# Editing a nanobody against an S4 domain protein

The target is an S4 domain-containing protein from the bacterial class Tissierellia, and the sequence used here may be just one domain of it. The binder is a 117-residue nanobody.

Target sequence: MRLDKFLKVSRIIKRRTVAKDAVVNGFIKLNGNPAKPGSEVKLGDVISFESNRGNSKFVVIGLTQKDEAYVRMANENE

Starting nanobody: EVQLVESGGGLVQTGGSLRLSCTASGSISNFFLMGWYRQVPGTQYELVAGINSDDITNYEDSVKGRFTISRDNAKNTLYLQMNSLKPEDTGMYYCAGLELGKFGESWGQGTQVTVSS

Predicted structure:
Amino acid sequence: MRLDKFLKVSRIIKRRTVAKDAVVNGFIKLNGNPAKPGSEVKLGDVISFESNRGNSKFVVIGLTQKDEAYVRMANENE
Amino acid sequence: EVQLVESGGGLVQTGGSLRLSCTASGSISNFFLMGWYRQVPGTQYELVAGINSDDITNYEDSVKGRFTISRDNAKNTLYLQMNSLKPEDTGMYYCAGLELGKFGESWGQGTQVTVSS
């Protein structure tokens, strides 16, 4: 699944336009690396919003509506 | 949920200036990303300018050199200084922000900017 779509369906970001812009402008990392809106999201991936003031990190645990949830919050070691 | 309220829009002639303000009902120091979006009715939202918690900014190409995004954490306010305004800058301007550790961005109700020729 594309990263920009995943951000919307997981509700990390409400609007797909905002999700795409956040990724394009380098505010989001995938597994610690810069990402593209079309980057493929896989189970176990870590999506992060990183800054000097703090991080929001999400672990991908689902890719479909059949899954219990799309993400969980990462712990400090992830 | 933090509420965002925009102000400072209005009618201005080409070449004029406006300063938009976005006041938050809580601390903006917890927002890792804030920005201004604009829309002409019937079109998609367009990112105008963004700023992260490290004060790293990004601008749409058509506004670079004319618009400046800034924030004042003590006043819980995000600003957009708009200079050398053009008719194509006309639209409804929205403030949006993403909080650390929360799902979904907050949006304001918008403030209208109209630039006459």

The site on the target takes in a loop from Arg11 to Arg15, the helix that follows it, a loop holding Phe27, another from Glu50 to Asn55, and strand residues including Phe49, Ser56 and Phe58. Numbering runs sequentially along each chain and follows no antibody scheme.

Every structure here is a computer model, and every effect on binding is predicted from such models, not measured. Each variant is built on the running best and compared with it.

## 1. What does G104L do in CDR3?

The binder's Gly104 makes backbone-to-backbone hydrogen bonds with the target's Arg11 and Ile12. With leucine there, predicted binding is reduced.

The variant has no reliable docked position, so its contacts are unknown. Glycine probably allows a close approach, or a backbone shape, that leucine cannot match.

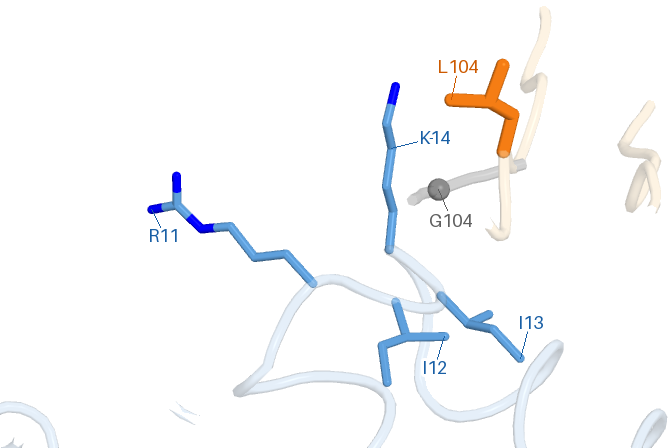
G104L beside the target's Arg11, Ile12, Ile13 and Lys14, with the old side chain in gray, the new one in orange and target residues in blue. Each close-up shows one of several predicted models, with close polar atoms joined by dashes; a bond that most other predictions lack is treated as absent in the text.

## 2. What does I56L do in CDR2?

The binder's Ile56 only grazes the target's Phe27. Swapping it for leucine leaves predicted binding essentially unchanged.

Leucine brushes the same ring just as lightly, so moving a branch on the side chain seems to offer the target nothing new. Ile56 stays.

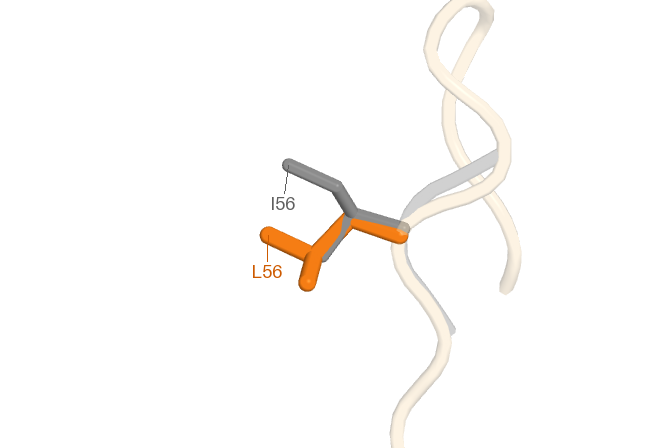
I56L, with no target residue near enough to be drawn.

## 3. How does D54N+L98W fare?

In CDR2, the binder's Asp54 lies against the target's Ser51 and Asn52 and hydrogen-bonds to the latter's backbone. In CDR3, Leu98 touches the target's Ile13. The variant is expected to be a weaker binder.

No trustworthy pose emerges. Tryptophan may be too bulky, or aspartate's charge may matter, but the two edits cannot be separated.

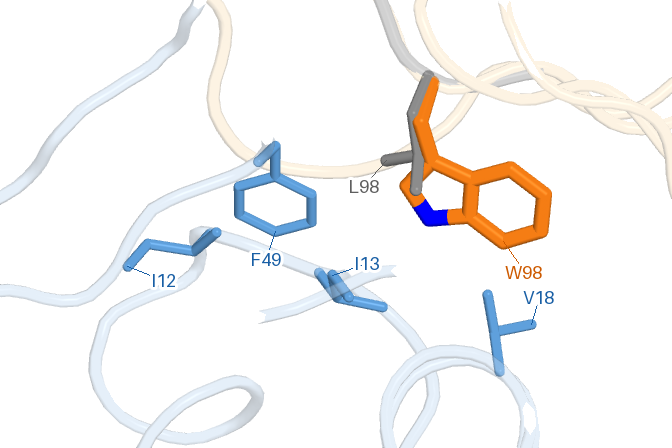
L98W near the target's Ile12, Ile13, Val18 and Phe49, with the variant overlaid on the earlier pose.

## 4. What follows from G50P?

Gly50, in the binder's CDR2, has no consistent contact with the target. Proline brings a predicted gain, and this variant becomes the running best.

The proline ring rests on the target's Phe27, and the binder's Ile56 now settles against that residue too. The binder's Asn58 and Trp107 lose their packing with the target's Asn25 and Val18, respectively. Covering an aromatic ring with a compact, nonpolar side chain likely outweighs those losses.

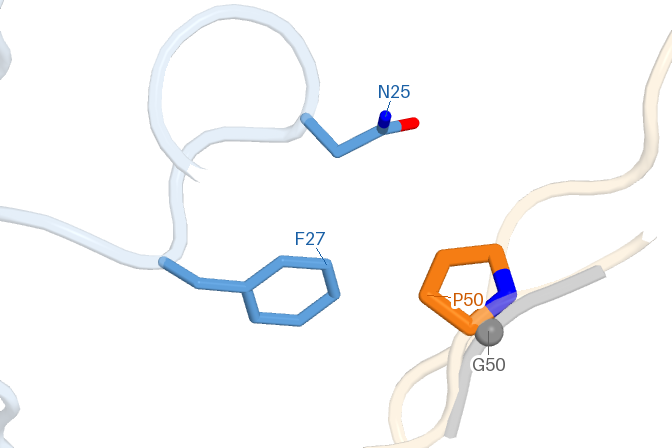
G50P with the target's Asn25 and Phe27.

## 5. What does F32Q do in CDR1?

The binder's Phe32 leans on the target's Phe49. With glutamine in its place, predicted affinity increases, and the edit is carried forward.

Gln32 still touches Phe49 and adds a hydrogen bond to the target's Ser56. This spot borders both nonpolar and polar groups, and glutamine can plausibly serve both, with its carbon stem and its amide tip.

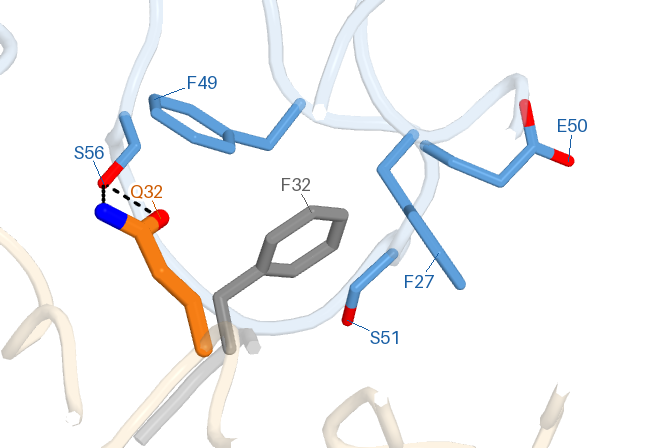
F32Q among the target's Phe27, Phe49, Glu50, Ser51 and Ser56.

## 6. Where does I56R+L98F lead?

The binder's Ile56 now sits against the target's Phe27, while Leu98 touches the target's Ile13 and Phe49. Together, the edits are expected to help, and both join the running best.

Arg56 keeps the Phe27 contact and hydrogen-bonds to the backbone of the target's Asn25 and Gly26. Phe98 retains leucine's partners and also reaches the target's Val18, apparently filling the hydrophobic patch more fully. Elsewhere, the binder's Leu33 gains contact with Phe49 and Gln32 bonds to the backbone of the target's Ser56, though the binder's Tyr37 loses a hydrogen bond to the target's Asp21. The credit belongs to the pair.

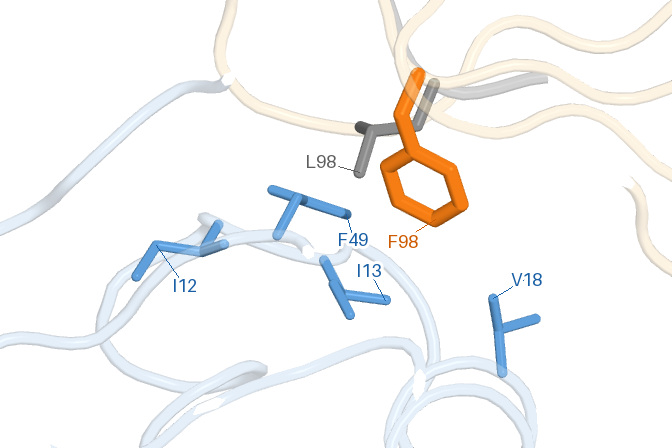
L98F with the target's Ile12, Ile13, Val18 and Phe49.

## 7. What happens with R56V?

The binder's Arg56 lies along the target's Phe27 and bonds to the backbone of Asn25 and Gly26. Valine gives a predicted loss.

It still touches Phe27, but the hydrogen bonds are gone. That suggests arginine's reach and polar tip contribute something that a short hydrophobic side chain lacks.

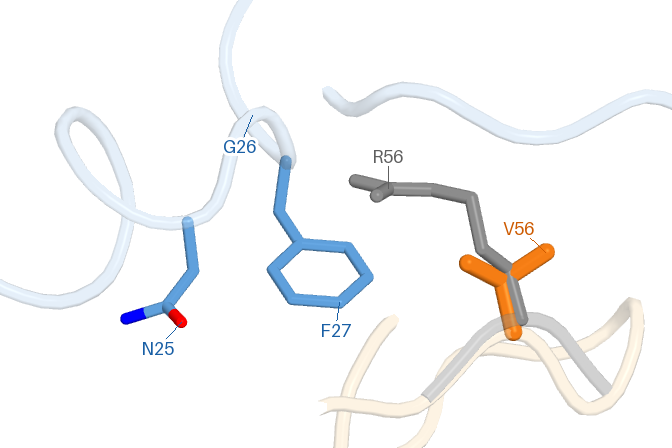
R56V beside the target's Asn25, Gly26 and Phe27.

## 8. What comes of N52D?

The binder's Asn52 touches the target's Phe27 and hydrogen-bonds to the backbone of the target's Glu50. Although aspartate has nearly the same shape, predicted affinity decreases sharply.

Asp52 loses that bond and only skims Phe27, while other contacts rearrange. Unlike asparagine, charged aspartate cannot donate a hydrogen bond from its side chain, and it may also be repelled by Glu50.

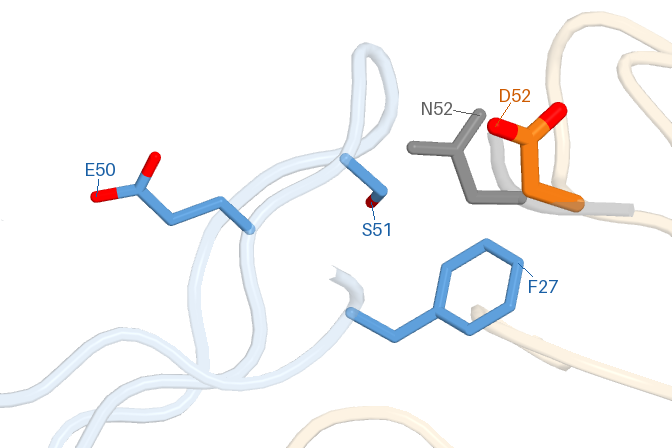
N52D near the target's Phe27, Glu50 and Ser51.

## 9. What does E105W do in CDR3?

The binder's Glu105 rests against the target's Ile13 and Lys14, hydrogen-bonding through its own backbone to Lys14 and to the backbone of Lys14 and Arg15. The tryptophan variant is expected to be a much weaker binder.

It cannot be placed on the target with confidence. A carboxylate suits backbone NH groups in a positively charged loop, and a bulky, neutral indole is probably a poor substitute.

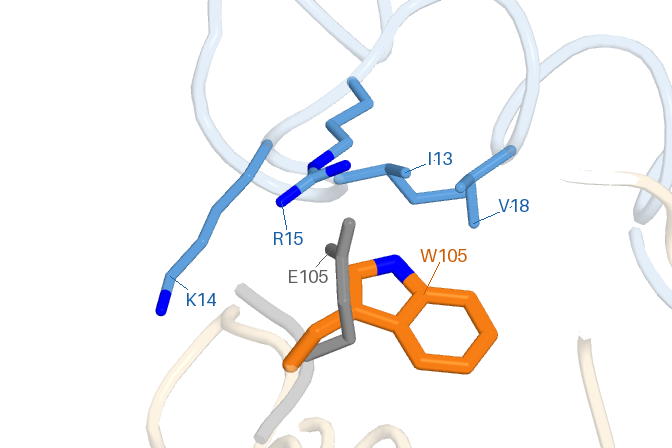
E105W by the target's Ile13, Lys14, Arg15 and Val18, with the variant overlaid on the earlier pose.

## 10. How does F103S fare?

The binder's Phe103 nestles among the target's Arg11, Ile12, Phe58, Val71 and Met73. Serine brings a large predicted loss.

Ser103 hydrogen-bonds to the Arg11 backbone but gives up the ring's packing. The binder's Arg56 gains a salt bridge with the target's Glu50, while Gln32 loses its bonds to the target's Ser56. The new polar contacts seem unable to pay for vacating a mostly hydrophobic pocket.

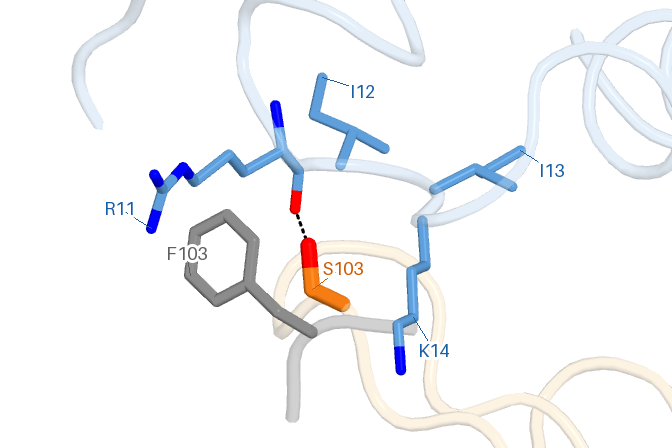
F103S near the target's Arg11, Ile12, Ile13 and Lys14, with the old binder overlaid on the new pose.

## 11. What follows from P50Q?

The binder's Pro50 sits against the target's Phe27. With glutamine there, predicted binding is greatly reduced.

The modelled placement is too uncertain to read contacts from. Since proline also outdoes glycine here, the space may call for something small and nonpolar, which glutamine is not.

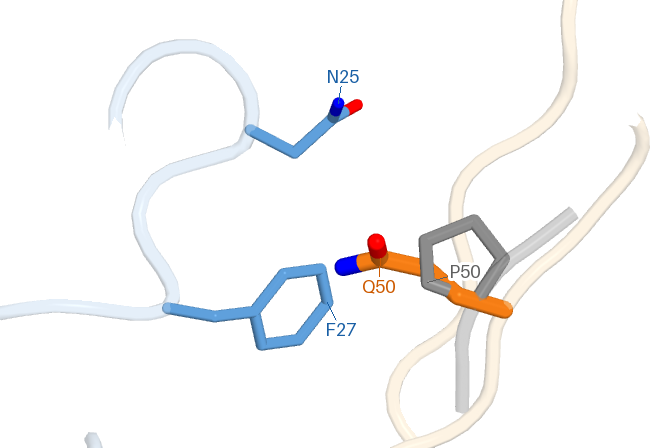
P50Q by the target's Asn25 and Phe27, with the variant overlaid on the earlier pose.

## 12. Where does S53W+F98L lead?

The binder's Ser53 hydrogen-bonds to the target's Ser51, and Phe98 spans the target's Ile13, Val18 and Phe49. This pair of edits is expected to hurt badly.

Trp53 touches Ser51 without bonding to it, and Leu98 keeps only Phe49. The binder's Asn52 also loses its bond to the target's Glu50 backbone. Both lost hydrogen bonds and thinner packing could contribute, in unknown shares.

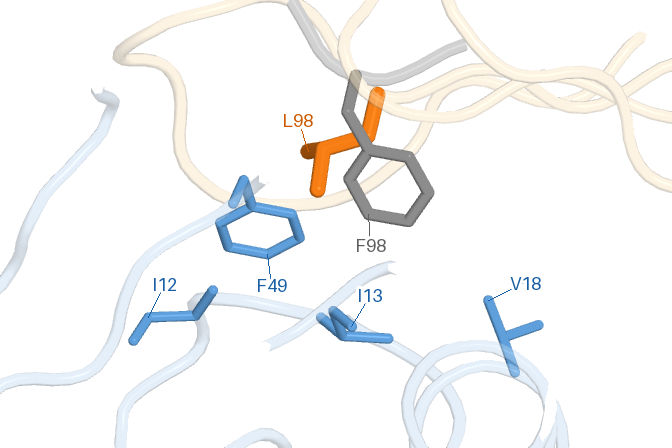
F98L with the target's Ile12, Ile13, Val18 and Phe49.

## 13. What comes of N52Q+L100E?

The binder's Asn52 contacts the target's Phe27 and the Glu50 backbone, while Leu100 in CDR3 leans on the target's Asn55. Predicted affinity decreases steeply for this variant.

Gln52 stays on Phe27 but misses the backbone bond, perhaps because it is too long. Glu100 makes only glancing contact with the target's Arg53, Asn55 and Ser56, and the binder's Ser53 loses its bond to the target's Ser51. Either edit could be responsible.

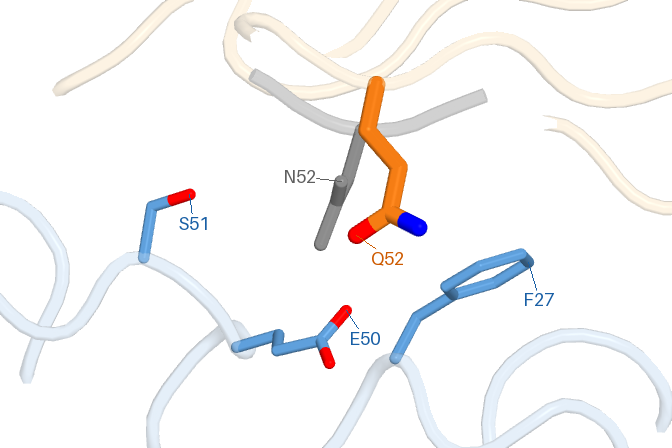
N52Q near the target's Phe27, Glu50 and Ser51.

## 14. What happens with F103P?

The binder's Phe103 occupies the pocket formed by the target's Arg11, Ile12, Phe58, Val71 and Met73. Proline is expected to make a far weaker binder.

It only brushes Arg11, Ile12 and Phe58, and falls short of Val71 and Met73. Taken with the serine result, this suggests the pocket needs bulk and reach, not just a nonpolar occupant.

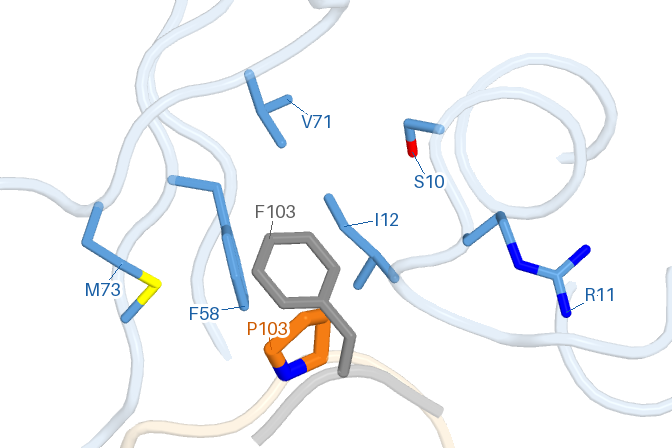
F103P with the target's Ser10, Arg11, Ile12, Phe58, Val71 and Met73.

## 15. How does L33W+D54H fare?

In CDR1, the binder's Leu33 touches the target's Phe27 and Phe49. The binder's Asp54 lies against the target's Ser51 and Asn52 and bonds to that asparagine's backbone, but sits near the like-charged Glu50. The result is a heavy predicted loss.

No dependable pose is found, so contacts cannot explain it. Tryptophan may crowd the two target rings, or histidine may disturb the fit to the loop.

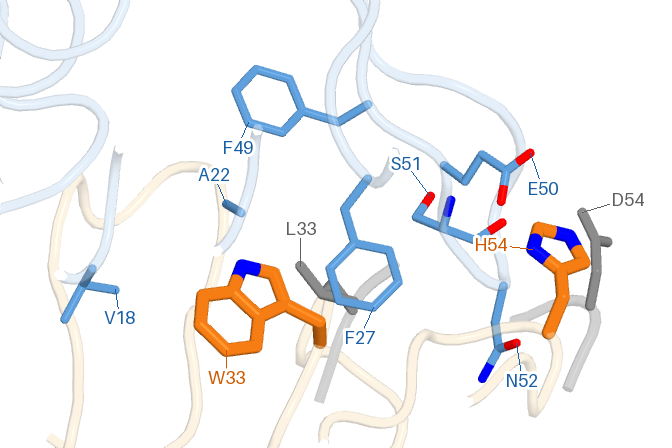
L33W+D54H with the target's Val18, Ala22, Phe27, Phe49, Glu50, Ser51 and Asn52.

## 16. What does S53Y do in CDR2?

The binder's Ser53 forms a hydrogen bond with the target's Ser51. With tyrosine, predicted binding is reduced.

Tyr53 lies against the target's Ser51 and Arg53, but the bond disappears, as it does with tryptophan. A small, well-placed hydroxyl appears to be worth more here than added aromatic surface.

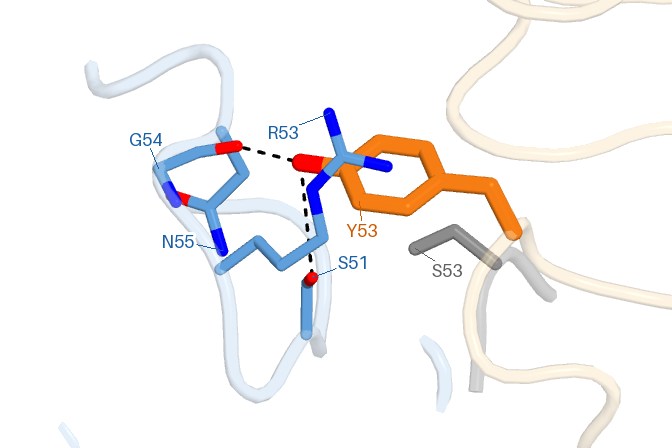
S53Y beside the target's Ser51, Arg53, Gly54 and Asn55.

## 17. What follows from L33S+R56T?

The binder's Leu33 bridges the target's Phe27 and Phe49, and Arg56 touches Phe27 while bonding to the target's backbone at Asn25 and Gly26. Changing both is expected to hurt severely.

The variant finds no convincing position on the target. Shortening both side chains would plausibly uncover Phe27 and forfeit arginine's bonds, though neither edit can be blamed alone.

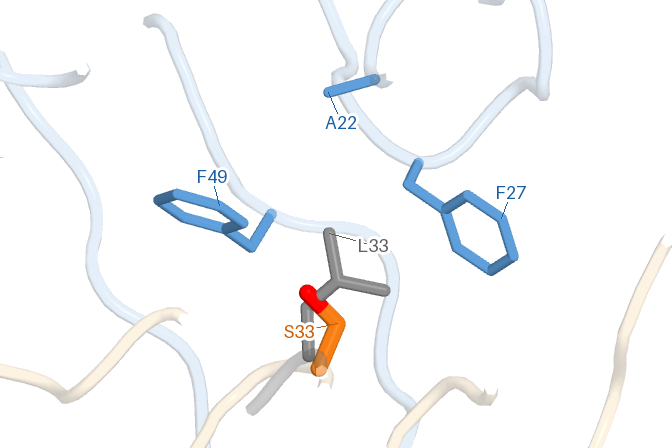
L33S near the target's Ala22, Phe27 and Phe49, with the variant overlaid on the earlier pose.

## What does this target want from a binder?

The best design overall is variant 6, which carries F32Q+G50P+I56R+L98F. It is expected to be a much stronger binder than the starting nanobody, although its modelled interface is only moderately confident.

Final nanobody: EVQLVESGGGLVQTGGSLRLSCTASGSISNFQLMGWYRQVPGTQYELVAPINSDDRTNYEDSVKGRFTISRDNAKNTLYLQMNSLKPEDTGMYYCAGFELGKFGESWGQGTQVTVSS

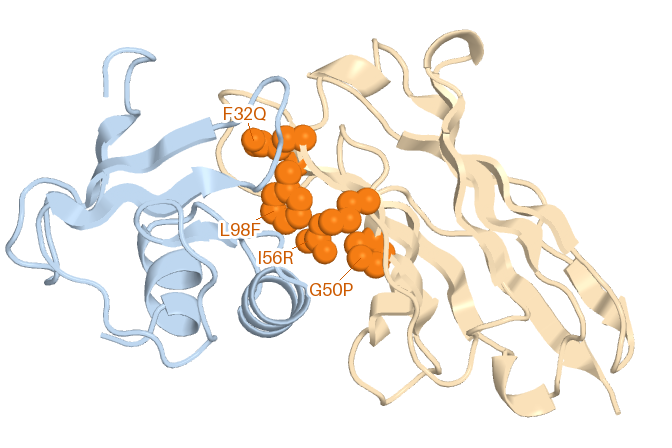
The whole final complex, with the target in pale blue, the binder in pale orange and the side chains that differ from the start as orange spheres.

In CDR3, the predictions favor a large hydrophobic ring at binder position 103, filling the pocket by the target's Phe58, Val71 and Met73. They favor glycine at 104 and glutamate at 105, hydrogen-bonded to the target's Arg11 to Arg15 loop. Phenylalanine at 98 covers the target's Ile13, Val18 and Phe49, though it is only ever changed alongside another edit.

Around the target's Phe27 and Phe49, they favor side chains that fit closely and bond where they can. That means compact proline at binder position 50, glutamine at 32 reaching the target's Ser56, and arginine at 56 reaching the backbone of Asn25 and Gly26. Leucine at 33 touches both rings, but is never tested alone. Along the target's Glu50 and Ser51, the binder's short, neutral Asn52 and Ser53 are preferred.

The predictions argue against shrinking the binder's Phe103 or Arg56, adding bulk at 50, 53, 104 or 105, and placing a negative charge at 52. Extra surface alone seems a poor trade for a well-placed hydrogen bond.